# Changing a nanobody against an Amycolatopsis anti-sigma factor antagonist

The target is an anti-sigma factor antagonist from Amycolatopsis, possibly just one domain of it.

Target sequence: MRVGHPAPGTAVVEVSGEVDLATAPRLAEVVEARMRSTVGLVIVDLRKTTFLGVAGLRVLIRSKLLAAGAGKDFYVDPGSAPTVRRLFALFPLDCVRPGAAEGLTEIPLPRPAEQP

Starting nanobody, numbered sequentially along the chain: QVQLVESGGGSVQAGGSLRLSCAASGTTVSDLLFGWFRQAPGKEREGVAALLSDLGYTYYADSVKGRFTVSLDNAKNTVYLQMNSLKPEDTALYYCAAIDEDSYDEGTRTLKDYWGQGTQVTVSA

Predicted complex (target, then binder):
Amino acid sequence: MRVGHPAPGTAVVEVSGEVDLATAPRLAEVVEARMRSTVGLVIVDLRKTTFLGVAGLRVLIRSKLLAAGAGKDFYVDPGSAPTVRRLFALFPLDCVRPGAAEGLTEIPLPRPAEQP
Amino acid sequence: QVQLVESGGGSVQAGGSLRLSCAASGTTVSDLLFGWFRQAPGKEREGVAALLSDLGYTYYADSVKGRFTVSLDNAKNTVYLQMNSLKPEDTALYYCAAIDEDSYDEGTRTLKDYWGQGTQVTVSA
């Protein structure tokens, strides 16, 4: 799990491998620390994630609520893993945006709330 | 061995109500992610509602929001879908589904999911 700041005001939490009962607490800790920081946008990047379980989904739901309370934008890039995509098909979240993490080493996409 | 059994389907006039039940055995309903799905003839299966009860979190598709309510009865180990103000476009075969996080299959890298057999809902104009 890596944290990057590819653009001003943006934190990206890159997740690789499995998010399950054993690893979900670490994801929560990392994301919550970003919610206390000065960034205005937090992205959870699941493109290298091979498995997302219900424990991971709970972390993402809580993170969305924390971001809203902190006045921050929060998105999840679901990547392409079938198990991850299927979980979101069963329990959709409006913060799930395919491609949200793409090109973040360059210029981040505009936030939806700031569109004209 | 998790088993899900739906009931409560039937025929109703537009504007009417039905309550679907999904009785679970072999697991505790509060420990699972539950979803209600439907499939109308000639259409793809779509998610209708979902429940993650330990967070008090629910999801509803836009087409049913405000008309359908998902709930849980721990004593009966049963999840419900209350359907009000039914419309002809709600006509479909309704399924409940559950995902058990503890049933991860490392060989296929998939969660084990469980589905009921479905219960038919028919809404006449």

All structures here are modeled, so every effect on binding is a prediction rather than a measurement.

## 1. L111V

The binder's L111, in CDR3, rests against target F51. Does L111V improve binding?

Result: No, predicted binding is worse. The candidate has no reliable pose, so contacts cannot explain why. The starting design remains the current lead.

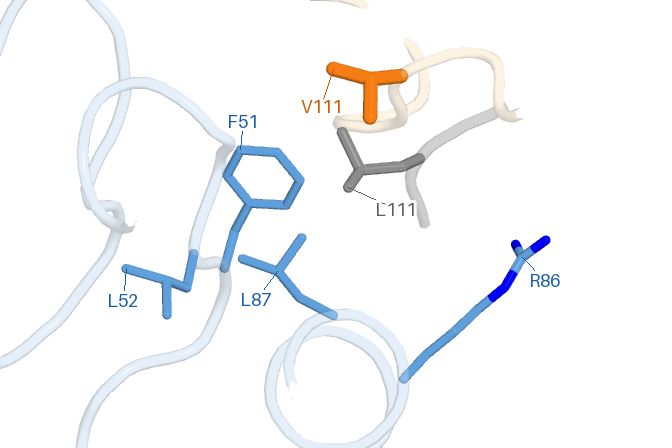
L111V near target F51 and L87, with the old side chain gray, the new one orange and target residues blue. In every panel, a dashed line is a polar contact in that particular model; the description keeps to bonds found in a majority of the models.

## 2. I99L+E101D

In CDR3, I99 grazes target V54, L87 and L90, while E101 touches V54 and hydrogen-bonds to the A55 backbone. Does I99L+E101D weaken or strengthen binding?

Result: It strengthens predicted binding and becomes the current lead. L99 settles against target V54 and F91. The shorter D101 keeps its predecessor's contacts, adds packing with target L21 and A55, and forms a salt bridge with R58. Either change could be responsible.

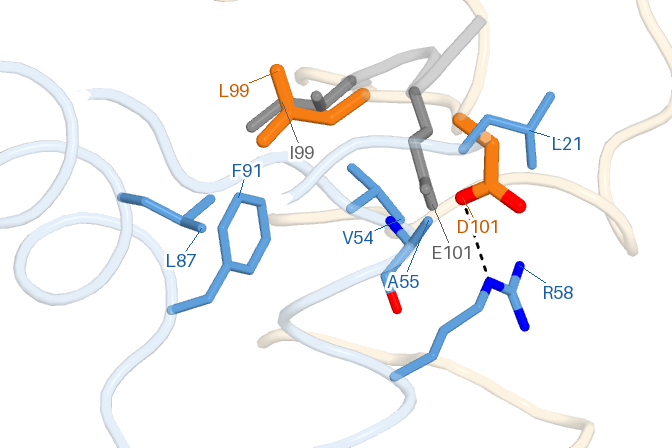
I99L+E101D near target V54, A55, R58 and F91, with the old binder overlaid on the new pose.

## 3. T110L

T110 in CDR3 only brushes target F51 and T83. True or false: T110L would outperform the current lead.

Result: False, the two are predicted to tie, and T110 stays. Leucine reaches target T83 and R86, but these polar partners may offer little reward for added hydrophobic surface.

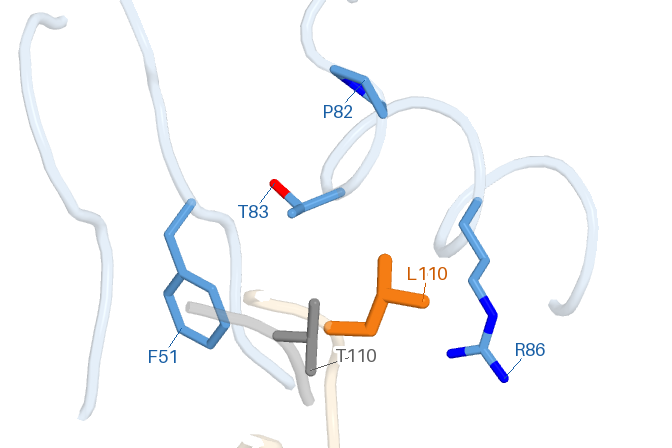
T110L near target T83 and R86.

## 4. Y57L+R109K

Y57 in CDR2 lies against target I61 and L93 and hydrogen-bonds to the P92 backbone. R109 in CDR3 forms a salt bridge with target E18. Does Y57L+R109K bind better?

Result: No, modeled binding falls, and both changes are dropped. K109 preserves the salt bridge. L57 touches target I61 and L65 but gives up L93 and the hydrogen bond, making the missing tyrosine the likelier cause.

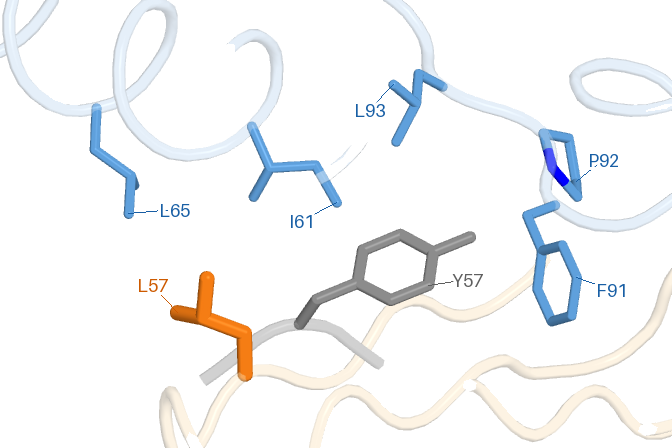
Y57L near target I61, L65, P92 and L93.

## 5. L99Q+R109A

In CDR3, L99 contacts target V54 and F91, and R109 pairs with E18. Does L99Q+R109A weaken or strengthen binding?

Result: It weakens binding in the model, so the current lead stands. Q99 keeps only target F91, and A109 cannot form a salt bridge. Both the lost charge pair and a polar amide among hydrophobic residues could hurt.

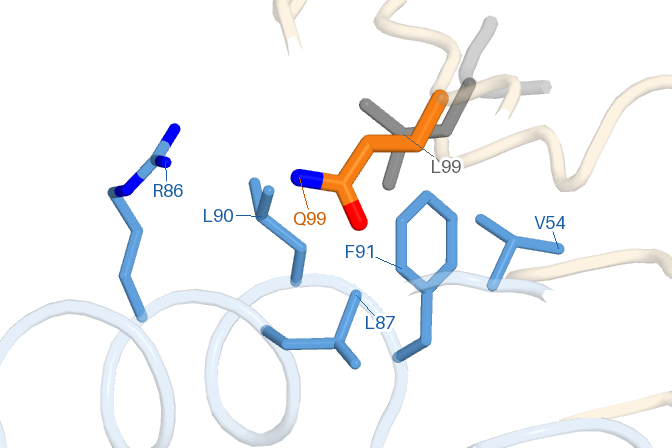
L99Q near target V54, L90 and F91.

## 6. G35F+D113N

G35 in CDR1 has marginal contact with target F91, and D113 in CDR3 forms a salt bridge with R86. True or false: G35F+D113N would beat the current lead.

Result: False, it is expected to underperform and is set aside. F35 reaches target L90 and F91, but the pose shifts and neutral N113 has no stable partner. Crowding by the ring or loss of the salt bridge may outweigh the new packing.

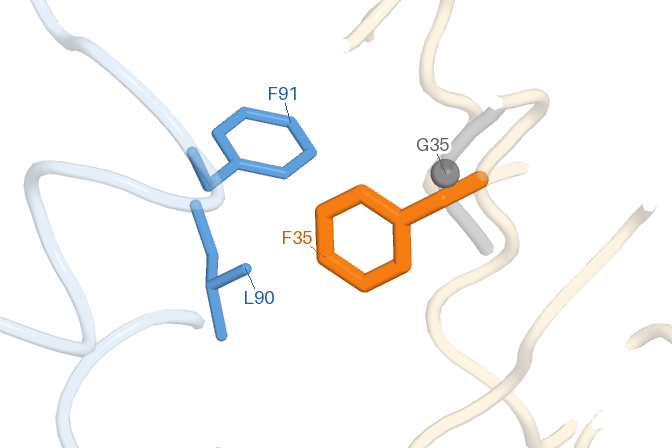
G35F near target L90 and F91.

## 7. L33P

L33 in CDR1 sits against target L57 and F91. Does L33P improve binding?

Result: Yes, predicted binding rises sharply, giving a new current lead. P33 keeps both partners and adds target V54. Nearby, the binder's Y57 gains target F91, and its L99 trades F91 for L90. Proline's compact ring probably suits this hydrophobic patch and may also stiffen the loop.

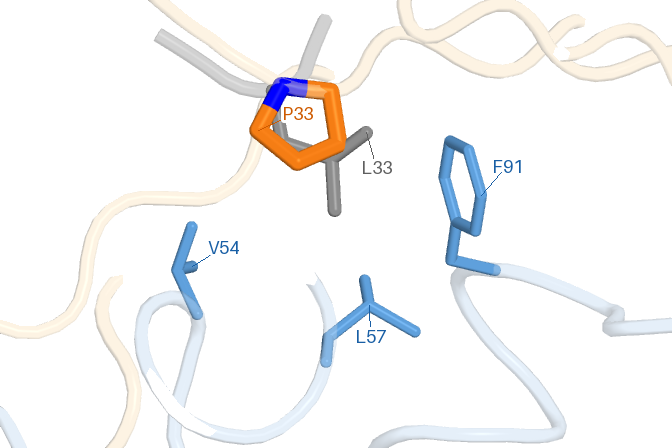
L33P near target V54, L57 and F91.

## 8. D31G+L51P

D31 in CDR1 makes a backbone hydrogen bond with target R58, while L51 in CDR2 hardly reaches F91. Does D31G+L51P weaken or strengthen binding?

Result: It greatly weakens predicted binding and is discarded. Neither new residue holds a steady contact, and the binder's L52 also loses target R58. A flexible glycine and a backbone-restricting proline may each disturb loop shape.

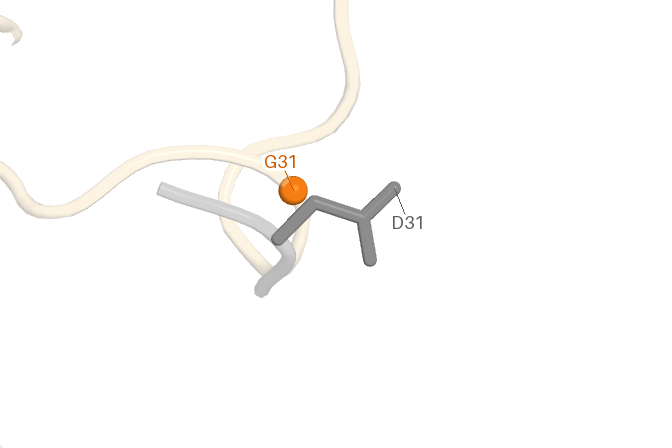
D31G, with the old binder overlaid on the new pose and no target residue close enough to draw.

## 9. F34D+L52V

F34 in CDR1 skims target F91, and L52 in CDR2 contacts R58 and I61. True or false: F34D+L52V would outperform the current lead.

Result: False, it is predicted to bind worse and is not kept. V52 retains target I61 but exchanges R58 for F91. D34 stays marginal at the interface, though replacing an aromatic with a charge could unsettle the nanobody's own packing.

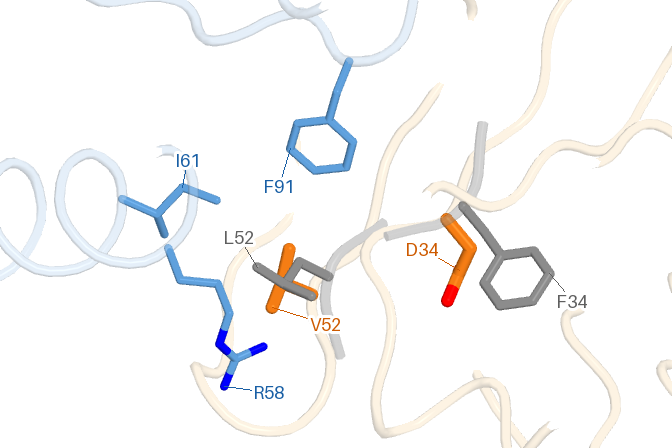
F34D+L52V near target R58, I61 and F91.

## 10. L55P+D101L

L55 in CDR2 touches target R58 and I61. D101 in CDR3 lies against G53 and V54 and hydrogen-bonds to the V54 and A55 backbone. Does L55P+D101L bind better?

Result: No, computed binding drops, and the current lead stays. P55 adds target R62, and L101 adds L57 and L87. Leucine's side chain cannot accept hydrogen bonds, however, and losing those probably costs more than the packing repays.

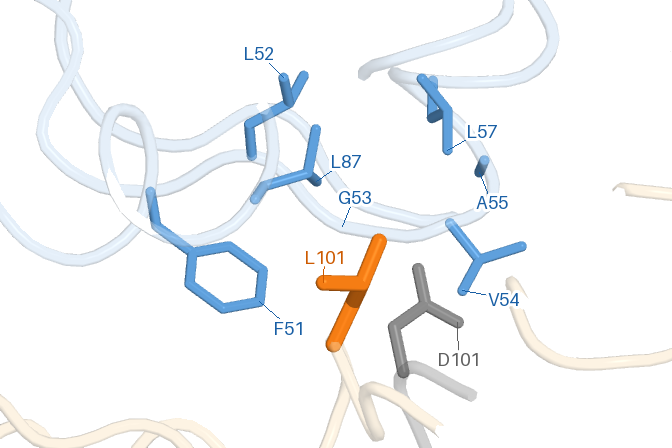
D101L near target G53, V54, A55, L57 and L87.

## 11. P33Y+L111W

P33 in CDR1 meets target V54, L57 and F91, while L111 in CDR3 now touches L87. Does P33Y+L111W weaken or strengthen binding?

Result: It is predicted to weaken binding severely and is rejected. Y33 loses target V54, and W111 swaps L87 for G53. One or both aromatics may be too bulky for these sites.

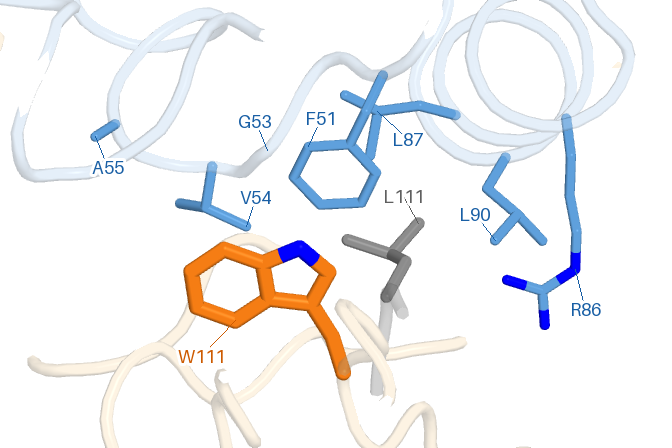
L111W near target F51, G53 and L87.

## 12. Y57Q+Y59N

In CDR2, Y57 contacts target I61, F91 and L93 and hydrogen-bonds to the P92 backbone, while Y59 leans on P92. True or false: Y57Q+Y59N would beat the current lead.

Result: False, it falls far behind in the prediction, and both tyrosines stay. The pose shifts, Q57 keeps only target I61, and N59 touches P92 and I107. Smaller polar amides probably cover this hydrophobic surface poorly.

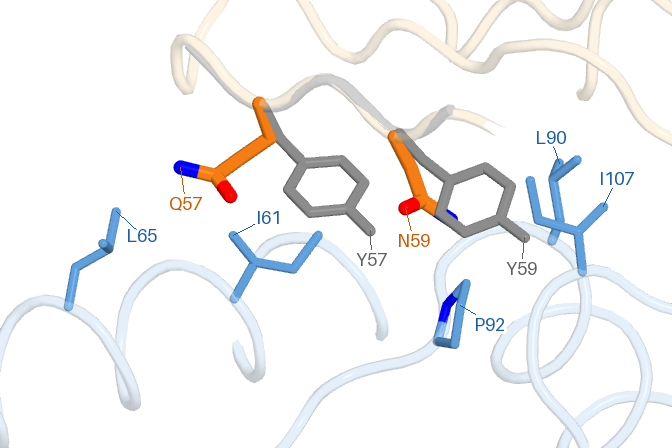
Y57Q+Y59N near target I61, P92 and I107, with the old binder overlaid on the new pose.

## 13. L52P+Y57F

In CDR2, L52 rests on target R58 and I61, and Y57 spans I61, F91 and L93 while bonding to the P92 backbone. Does L52P+Y57F improve binding?

Result: No, predicted binding is much worse, and neither change is kept. Without a trustworthy pose, contacts offer no explanation. Proline may distort CDR2, and phenylalanine lacks tyrosine's hydroxyl, but their effects cannot be separated.

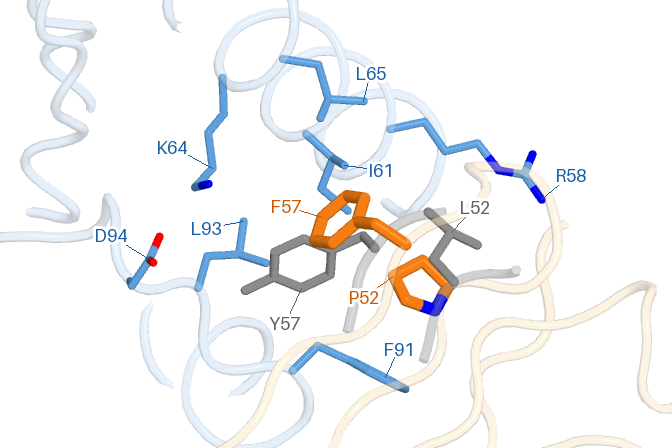
L52P+Y57F near target R58, I61, F91 and L93.

## 14. Y57V+R109Y

Y57 in CDR2 holds target I61, F91, L93 and the P92 backbone. R109 in CDR3 now touches F51 and forms a salt bridge with D20. Does Y57V+R109Y weaken or strengthen binding?

Result: It weakens modeled binding, leaving the current lead in place. V57 reaches only target I61 and L65. Y109 contacts D20, L21 and F51 but lacks the positive charge. Each change removes a polar interaction, so either could be costly.

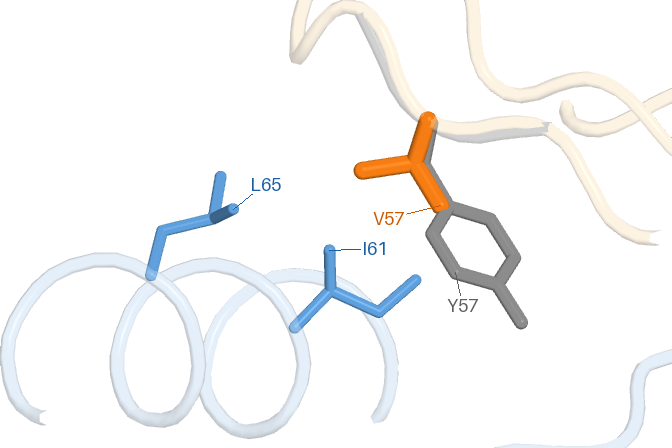
Y57V near target I61 and L65.

## 15. D101L

D101 in CDR3 touches target G53 and V54 and hydrogen-bonds to the V54 and A55 backbone. True or false: D101L alone would outperform the current lead.

Result: False, it is predicted to do far worse, and D101 stays. L101 contacts target G53, V54 and L87 but loses both hydrogen bonds. The binder's Y57 also loses its hydrogen bond, and R109 its salt bridge. This isolated change suggests that the carboxylate anchors the interface, probably by accepting backbone NH groups at the start of a target helix.

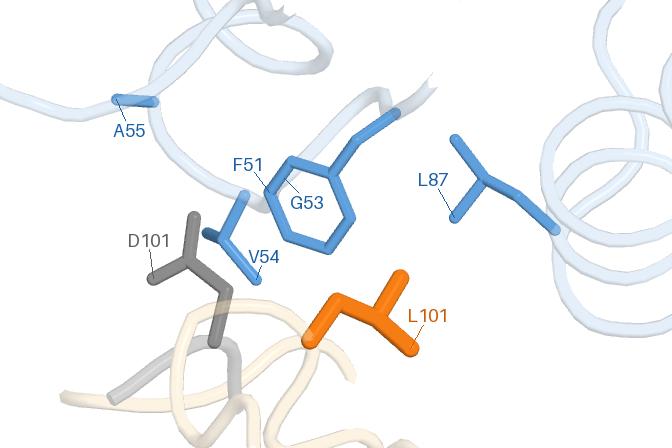
D101L near target G53, V54, A55 and L87.

## 16. P33A+D100S

P33 in CDR1 contacts target V54, L57 and F91, while D100 in CDR3 only grazes V54. Does P33A+D100S bind better?

Result: No, expected binding declines, and the pair is dropped. A33 loses target L57, and S100 remains peripheral. Alanine may lack proline's fit and rigidity, though D100S could also affect its loop.

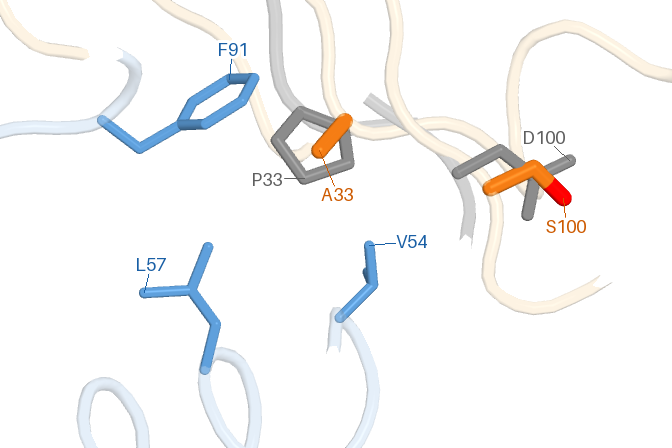
P33A+D100S near target V54, L57 and F91.

## 17. Y104D+L111V

In CDR3, Y104 has no lasting target contact, and L111 touches target L87. Does Y104D+L111V weaken or strengthen binding?

Result: It strengthens predicted binding and becomes the current lead. V111 contacts target F51, G53 and L87 and makes a backbone hydrogen bond with R86, suggesting that the loop sits closer. D104 has no steady partner, and the binder's P33 loses target L57. Because L111V alone lowers predicted binding in the starting design, the gain may depend on Y104D or on the changes already carried forward.

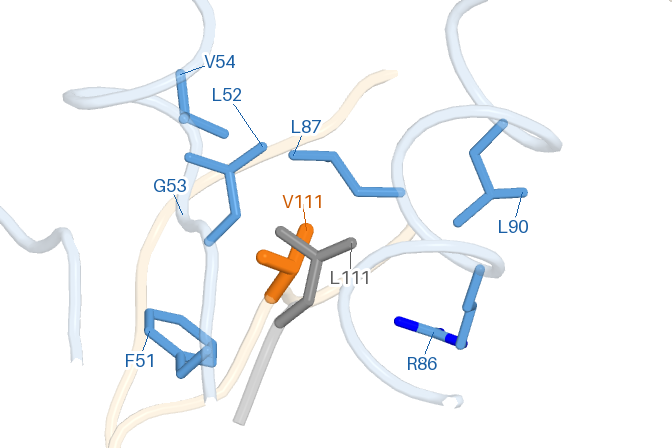
L111V near target F51, G53, R86 and L87.

## What the target wants

The best design carries L33P+I99L+E101D+Y104D+L111V. It has a confidently modeled interface and is predicted to bind far better than the starting nanobody.

Final sequence: QVQLVESGGGSVQAGGSLRLSCAASGTTVSDLPFGWFRQAPGKEREGVAALLSDLGYTYYADSVKGRFTVSLDNAKNTVYLQMNSLKPEDTALYYCAALDDDSDDEGTRTVKDYWGQGTQVTVSA

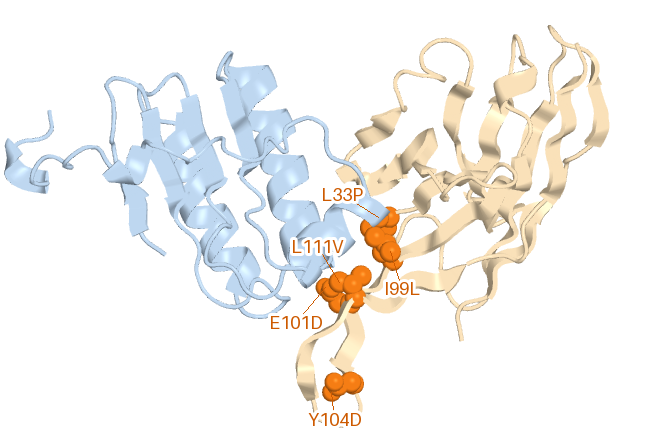
The final complex, with the target pale blue, the binder pale orange and side chains that differ from the start as orange spheres.

The predictions favor closely fitted hydrophobic side chains over target V54, I61, L87, L90 and F91. The clearest preference is for proline at binder position 33. Leucines at 52, 55 and 99 and tyrosines at 57 and 59 extend the coverage, while framework F37 and W115 meet target L90. Valine at 111 suits the final loop but depends on context.

They also favor polar anchors, above all aspartate at binder position 101, facing the target's V54 and A55 backbone. Binder D54, R109 and D113 pair with target R58, D20 and R86, although no candidate tests these salt bridges in isolation.

The clearest thing to avoid is leucine at binder position 101. Evidence from paired changes also argues against replacing Y57, putting large aromatics at 33, 35 or 111, or placing proline at 51 or 52. Extra packing alone does not reliably improve predicted binding, especially when it costs a hydrogen bond or salt bridge.